Biochemist: The target is a DUF4258 domain-containing protein from Burkholderiales: MAIPSKHQLERFIRAHALDSHCIAFTAHARKQMRARKVTDAMVLETLRLGCIHLTPEPDMKFTGLKCRMERLVSGVRVGAVVYLEHPTPLLTVVTVIDLGE

The starting design is an 86-residue minibinder: MAEEVLRRLRRRLGRPVEVTQREDDPDVYVFETELPLGDDGDDDDDTLYFLSNIRLNEKTSRAEIERYVRRFERNYRLFIRRFRRR

Co-folded model of the target and the binder:
Amino acid sequence: MAIPSKHQLERFIRAHALDSHCIAFTAHARKQMRARKVTDAMVLETLRLGCIHLTPEPDMKFTGLKCRMERLVSGVRVGAVVYLEHPTPLLTVVTVIDLGE
Amino acid sequence: MAEEVLRRLRRRLGRPVEVTQREDDPDVYVFETELPLGDDGDDDDDTLYFLSNIRLNEKTSRAEIERYVRRFERNYRLFIRRFRRR
């Protein structure tokens, strides 16, 4: 069985967000962060301490997954969508969402 | 100490690297560079910004810095290899 569980994906994302392992952001994600006033620190906290609630989506063209980590950070429900290719230690933040109401 | 890390990263990557200090934790420094993924047909949405942080204070060893710099370069190269178009 080669498909990581939600718990394995949460651990993987948290580990790579915790110890300065490298995270990339798309220009689109950074525009969303500016528009929604979500800082890099808030995104990192979401990746470090958040949870996955939606089923991760496989990429049809590649073997990677899009995972949405969610956390309430300073009164804002932050959703950070990362693309990853487990077990490669690279996370790309592709979307940042204010999950408010 | 942050200046030394910045100099090493710029040298290893051969490209600009910027550093900022986290507002909520002044010992934490964030190093950032653009990933050079290609010039042909690229627009702003294809640009990736690679960043990583490290805690730098009196307790940070030389070995920790060397490991961070090597990991930064390694992952930088992995991102480029993964996302550069051909």

Where do they meet?

Structural biologist: The binder's third strand pairs with the target strand from Ile23 to Thr26, while its second helix lies against target Cys22, Ala24 and the loop around Leu90. Both the structures and each verdict on binding come from computation, not measurement.

Biochemist: What do Asn53His, in the binder's pairing strand, and Phe83Ile, in that helix, do?

Structural biologist: Predicted binding is about the same, so the starting design remains the incumbent. Asn53 only grazes target Ser20 and Leu44, whereas histidine makes a backbone hydrogen bond with the former and rests against the latter. Isoleucine gives up the contact with target Tyr83.

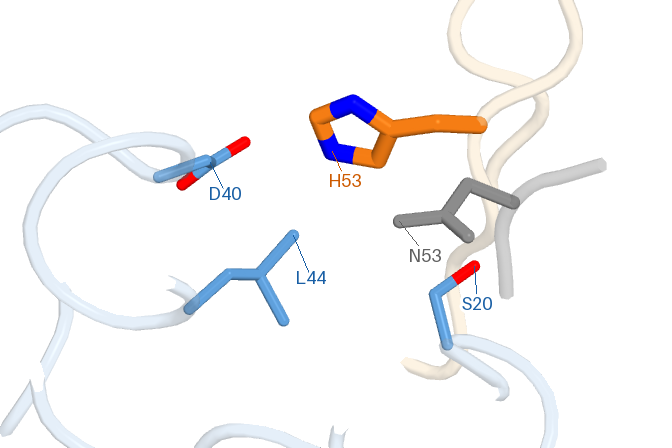
Asn53His near target Ser20, Asp40 and Leu44, with the old side chain gray, the new orange and target residues blue. Each close-up shows one of several predicted models, with close polar atoms joined by dashes; a bond that most other predictions lack is treated as absent in the text.

Biochemist: And Leu48Val in the strand, with Arg71Tyr in the helix?

Structural biologist: That mutant is expected to hurt binding. The shorter valine hardly reaches target Thr26, which leucine covers, and tyrosine trades arginine's hydrogen bond to target His21 for contact with Cys22.

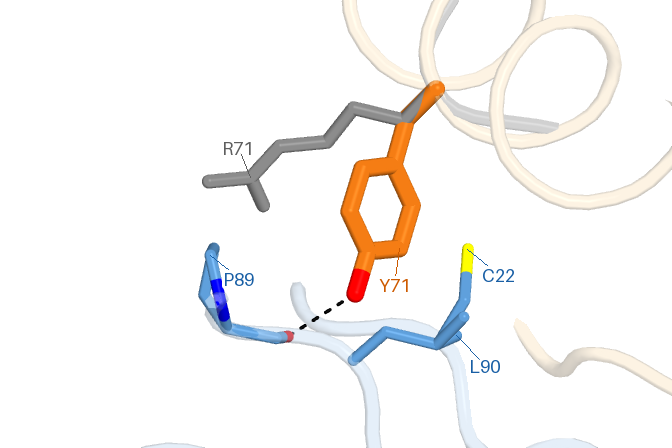
Arg71Tyr near target Cys22, Pro89 and Leu90, with the old binder overlaid on the new pose.

Biochemist: What about the strand neighbors Phe50Ile and Leu51Met?

Structural biologist: They are predicted to boost binding greatly, and this mutant becomes the incumbent. Isoleucine keeps phenylalanine's contact with target Cys22 and adds Ala24. Methionine, like leucine, pairs with target Ile23 and touches Phe25. Binder Leu48 also reaches target Ala24, and binder Phe72 reaches Cys22. A compact, beta-branched residue may seat the strand more snugly, though neither change is isolated.

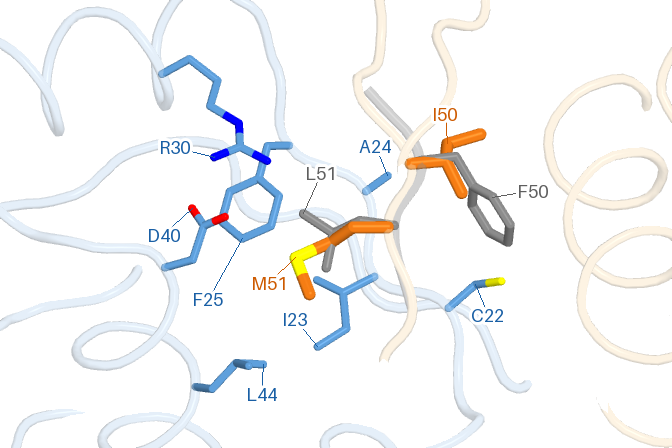
Leu51Met and Phe50Ile beside target Cys22, Ile23, Ala24 and Phe25.

Biochemist: On that background, how do Thr47Gln in the strand and Leu78Glu in the helix fare?

Structural biologist: They come out behind in the prediction. Glutamine preserves the backbone bond to target Ala27, but glutamate retains only Leu90 of leucine's two target partners, losing Pro89. New backbone bonds from binder Asp44 apparently don't compensate.

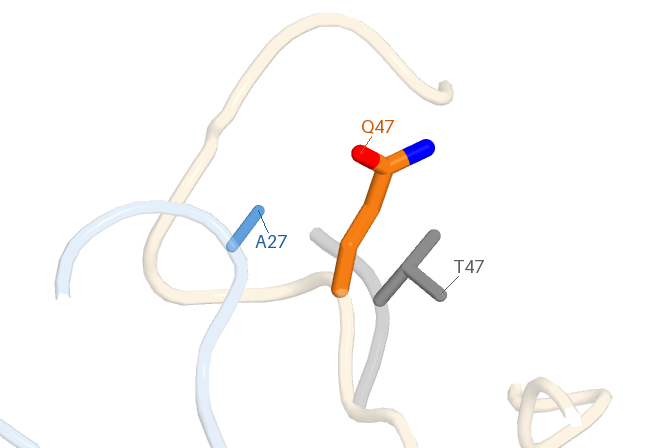
Thr47Gln beside target Ala27.

Biochemist: Suppose the helix takes Asn75Ser and Phe83Trp.

Structural biologist: The prediction hardly moves, and neither is kept. Serine holds target Cys22 but loses Leu90; tryptophan holds target Phe62 but loses Tyr83. Fresh contacts from binder Phe79 and Arg82 may offset that.

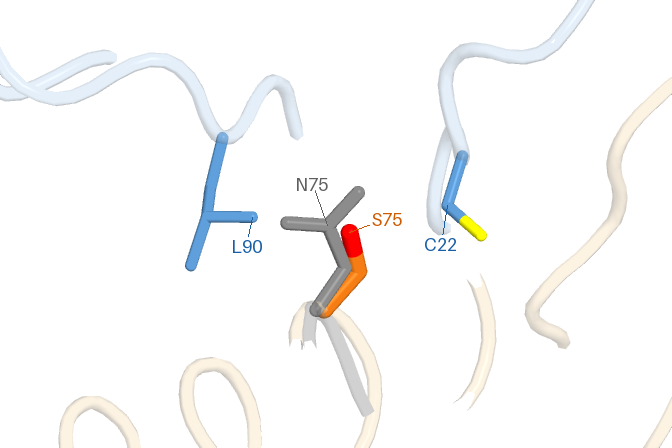
Asn75Ser with target Cys22 and Leu90.

Biochemist: How about Glu32Tyr, in the second strand, with Phe79Leu in the helix?

Structural biologist: It is a predicted tie, so the incumbent stays. Tyrosine forfeits a salt bridge to target Arg30 but replaces a like-charge approach to Asp40 with a hydrogen bond. Leucine still covers target Ala24 and Leu90.

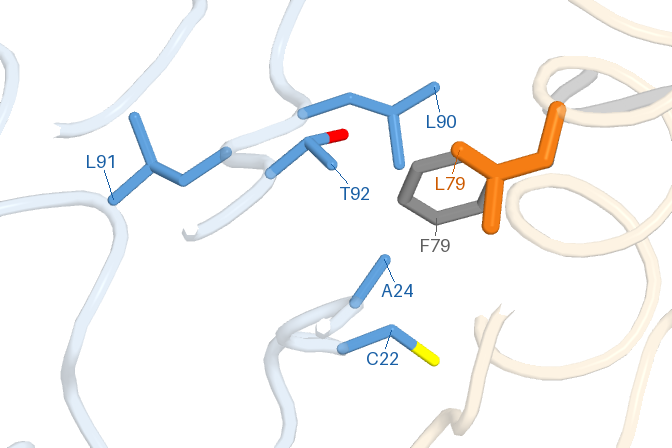
Phe79Leu among target Cys22, Ala24, Leu90, Leu91 and Thr92.

Biochemist: And Ile50Leu with Phe83Tyr?

Structural biologist: These are predicted to destabilize the complex. Leucine touches the same target residues as isoleucine, yet binder Leu48 loses target Ala24 and binder Tyr49 loses target Arg30, so branching may matter. The new tyrosine hydrogen-bonds to target Thr92 in place of aromatic packing against target Phe62 and Tyr83.

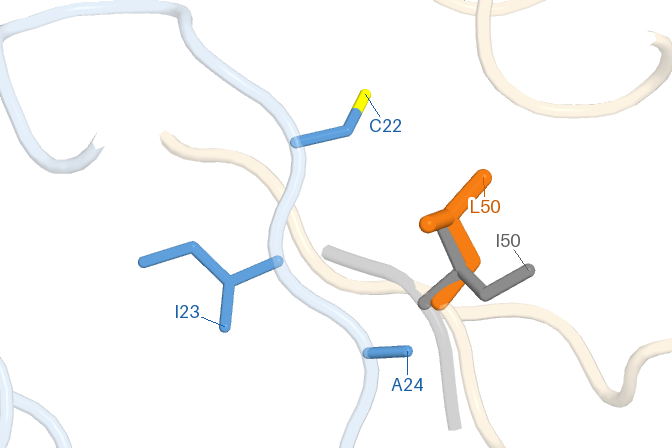
Ile50Leu against target Cys22, Ile23 and Ala24.

Biochemist: What happens with Phe79Tyr and Arg82Pro, both in the helix?

Structural biologist: The pair is predicted to diminish binding. Tyrosine adds hydrogen bonds to the target backbone at Ala24 and Leu91, but proline removes the salt bridge to target Glu85. Lacking an amide hydrogen, it may also disturb the helix.

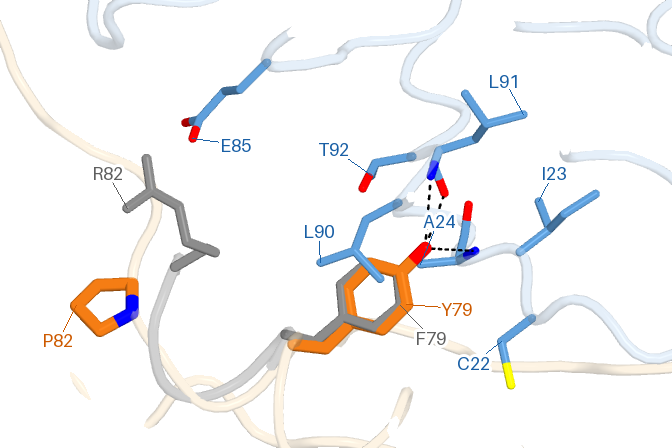
Phe79Tyr and Arg82Pro near target Ala24, Glu85, Leu90 and Leu91.

Biochemist: Take Met51Phe together with Phe79Leu.

Structural biologist: That mutant is inferior by the score. Phenylalanine retains methionine's contacts and adds target Leu44, while binder Leu48 slips off Ala24. Since Phe79Leu appears in an earlier tie, I suspect the rigid ring at 51, although its own contacts don't explain the decline.

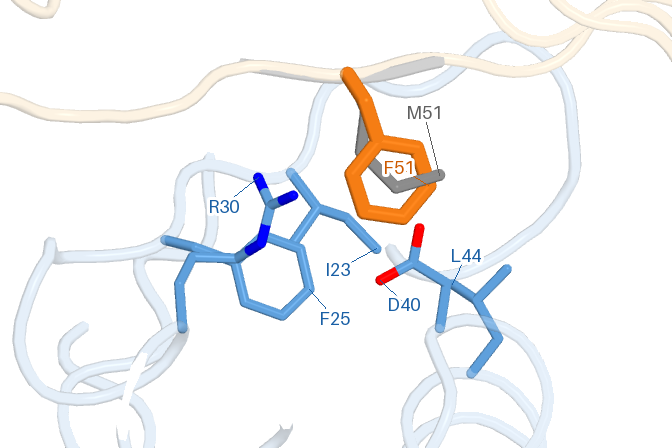
Met51Phe near target Ile23, Phe25 and Leu44.

Biochemist: What of Tyr49Ser in the pairing strand, with Phe83Trp?

Structural biologist: They are expected to hurt. Serine keeps the backbone pairing and hydrogen-bonds to target Arg30, but the ring's packing against target Phe25, Ala27 and Arg30 disappears. Tryptophan shifts to target Thr92. It is tolerated alongside Asn75Ser, making the missing tyrosine the likelier cause.

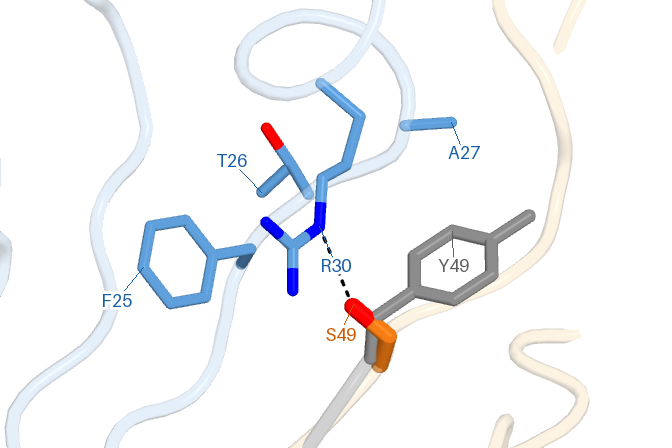
Tyr49Ser beside target Phe25, Thr26, Ala27 and Arg30.

Biochemist: And if Leu78Glu is combined with Phe79Tyr?

Structural biologist: They finish level in the prediction and aren't carried forward. Contact with target Pro89 goes, while tyrosine's bonds to the target backbone appear. Unless these effects simply cancel, that points to Thr47Gln and Arg82Pro in the earlier setbacks.

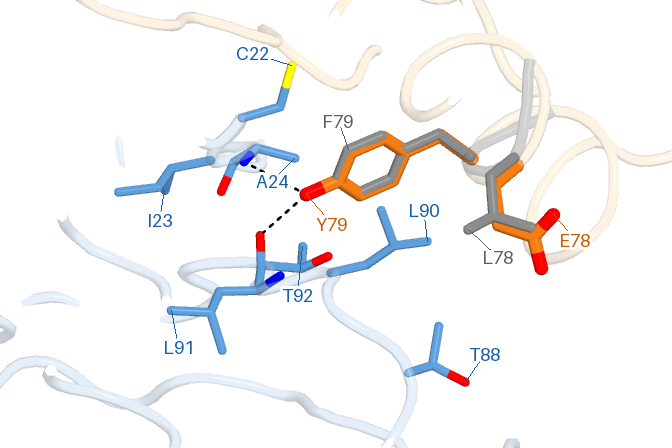
Phe79Tyr and Leu78Glu near target Ala24, Thr88, Leu90 and Leu91.

Biochemist: How does Asn53His do with Phe72Leu in the helix?

Structural biologist: This mutant comes out behind in the prediction. Histidine abandons asparagine's hydrogen bond to target Asp19 and lies against Asp40 and Leu44. Leucine keeps target Cys22 and adds Ser20, but binder Ser52 loses its bond to that serine's backbone. The lost hydrogen bonds may be the cost.

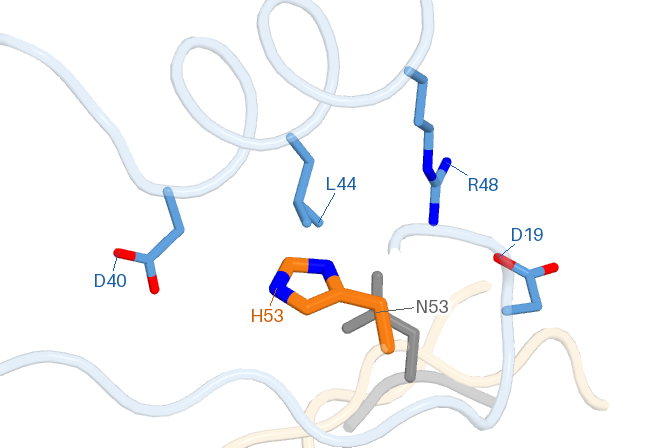
Asn53His among target Asp19, Asp40, Leu44 and Arg48.

Biochemist: What about the helix changes Arg71His and Leu78Met?

Structural biologist: Expected binding is essentially unchanged, as is the incumbent. Position 71 moves from target Ser20 to His21, and methionine supplies the same nonpolar cover as leucine over target Pro89 and Leu90.

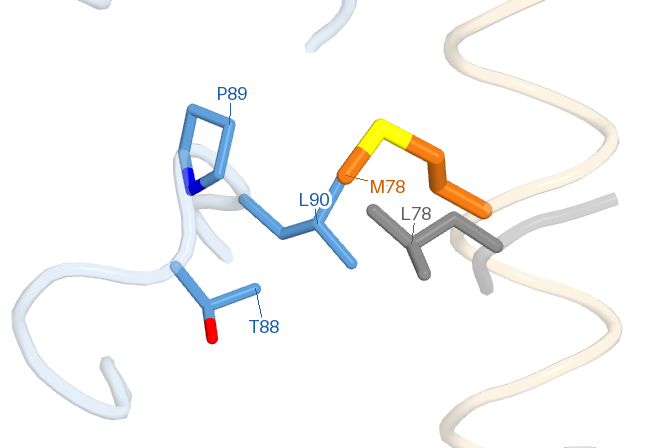
Leu78Met beside target Thr88, Pro89 and Leu90.

Biochemist: And two tyrosines, Ile50Tyr and Leu78Tyr?

Structural biologist: They are predicted to destabilize the complex severely. Binder Tyr50 leaves target Cys22 and Ala24 for His21, hydrogen-bonding to its backbone, and binder Tyr78 loses target Pro89. The ring at 50 probably doesn't fit where isoleucine sits.

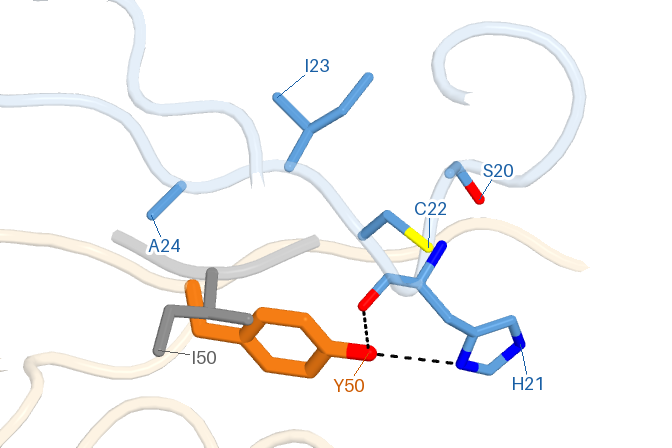
Ile50Tyr along the target stretch from Ser20 to Ala24.

Biochemist: What do Arg22Tyr, in a binder loop, and Val30Glu, in the second strand, do?

Structural biologist: Together they are expected to help, giving a new incumbent. Tyrosine removes a positive charge near target Arg48 and rests on Ala41. Glutamate touches target Asp40, where valine has no lasting contact. That brings two acids together, so relief of repulsion by tyrosine is the more plausible benefit, but the changes aren't separated.

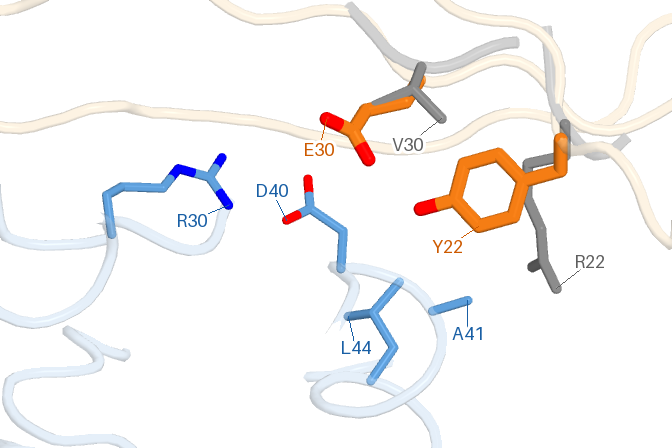
Arg22Tyr and Val30Glu near target Arg30, Asp40, Ala41 and Leu44.

Biochemist: From there, how do Tyr49Trp and Arg71Thr fare?

Structural biologist: By the score, they are inferior. Threonine touches target Ser20 as arginine does, but tryptophan loses tyrosine's packing against target Ala27 and Arg30. Backbone bonds from binder Thr47 and Asn53 vanish too, suggesting that the strand loosens at both ends.

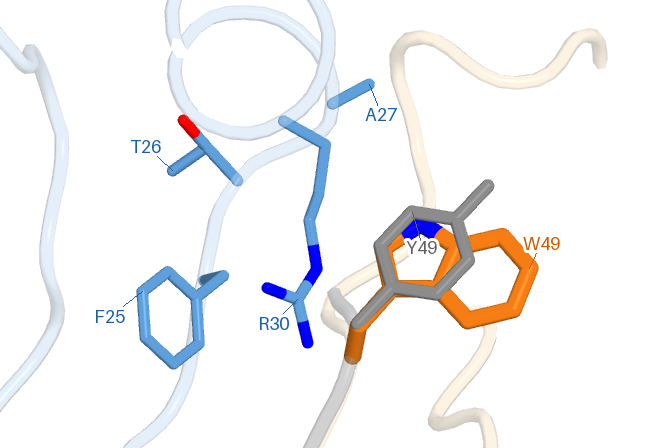
Tyr49Trp beside target Phe25, Thr26, Ala27 and Arg30.

Biochemist: And Ile50Phe with Arg55Leu, farther along the same strand?

Structural biologist: That mutant is predicted to diminish binding sharply. Phenylalanine meets target His21 instead of Cys22 and Ala24, and binder Ser52 loses its bonds to the target backbone. Arg55 only brushes target Asp19 and leucine makes no lasting contact, so the ring is the stronger suspect.

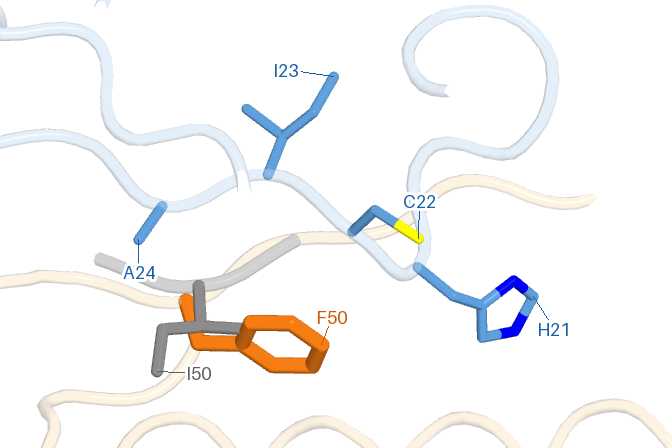
Ile50Phe near target His21, Cys22, Ile23 and Ala24.

Biochemist: Which design is best overall?

Structural biologist: The one carrying Phe50Ile, Leu51Met, Arg22Tyr and Val30Glu. It comes out far ahead of the start in the prediction, with a confidently modelled interface: MAEEVLRRLRRRLGRPVEVTQYEDDPDVYEFETELPLGDDGDDDDDTLYIMSNIRLNEKTSRAEIERYVRRFERNYRLFIRRFRRR

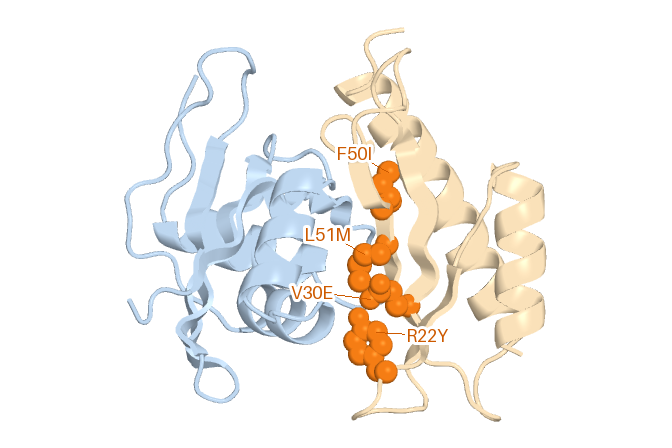
The final complex, with the target pale blue, the binder pale orange and side chains differing from the start as orange spheres.

Biochemist: So what does this target want from a binder?

Structural biologist: The predictions favor a strand, binder residues 47 to 53, paired backbone to backbone with the target between Ser20 and Ala27. Because changes come in pairs, individual preferences are inferences. The clearest is compact isoleucine at 50, over target Cys22 and Ala24. Around it, the favored binder residues are threonine at 47, leucine at 48, tyrosine at 49 and flexible methionine at 51, with Ser52 and Asn53 supplying hydrogen bonds.

In the helix, they favor Phe72 against target Cys22, hydrophobic bulk at 79 over target Ala24 and Leu90, and Arg82 opposite target Glu85. Binder positions 71, 75, 78 and 83 tolerate some variation, and an uncharged residue at 22 seems preferable near target Arg48. They disfavor aromatic rings at 50 most strongly, and probably also phenylalanine at 51, serine or tryptophan at 49, and proline at 82.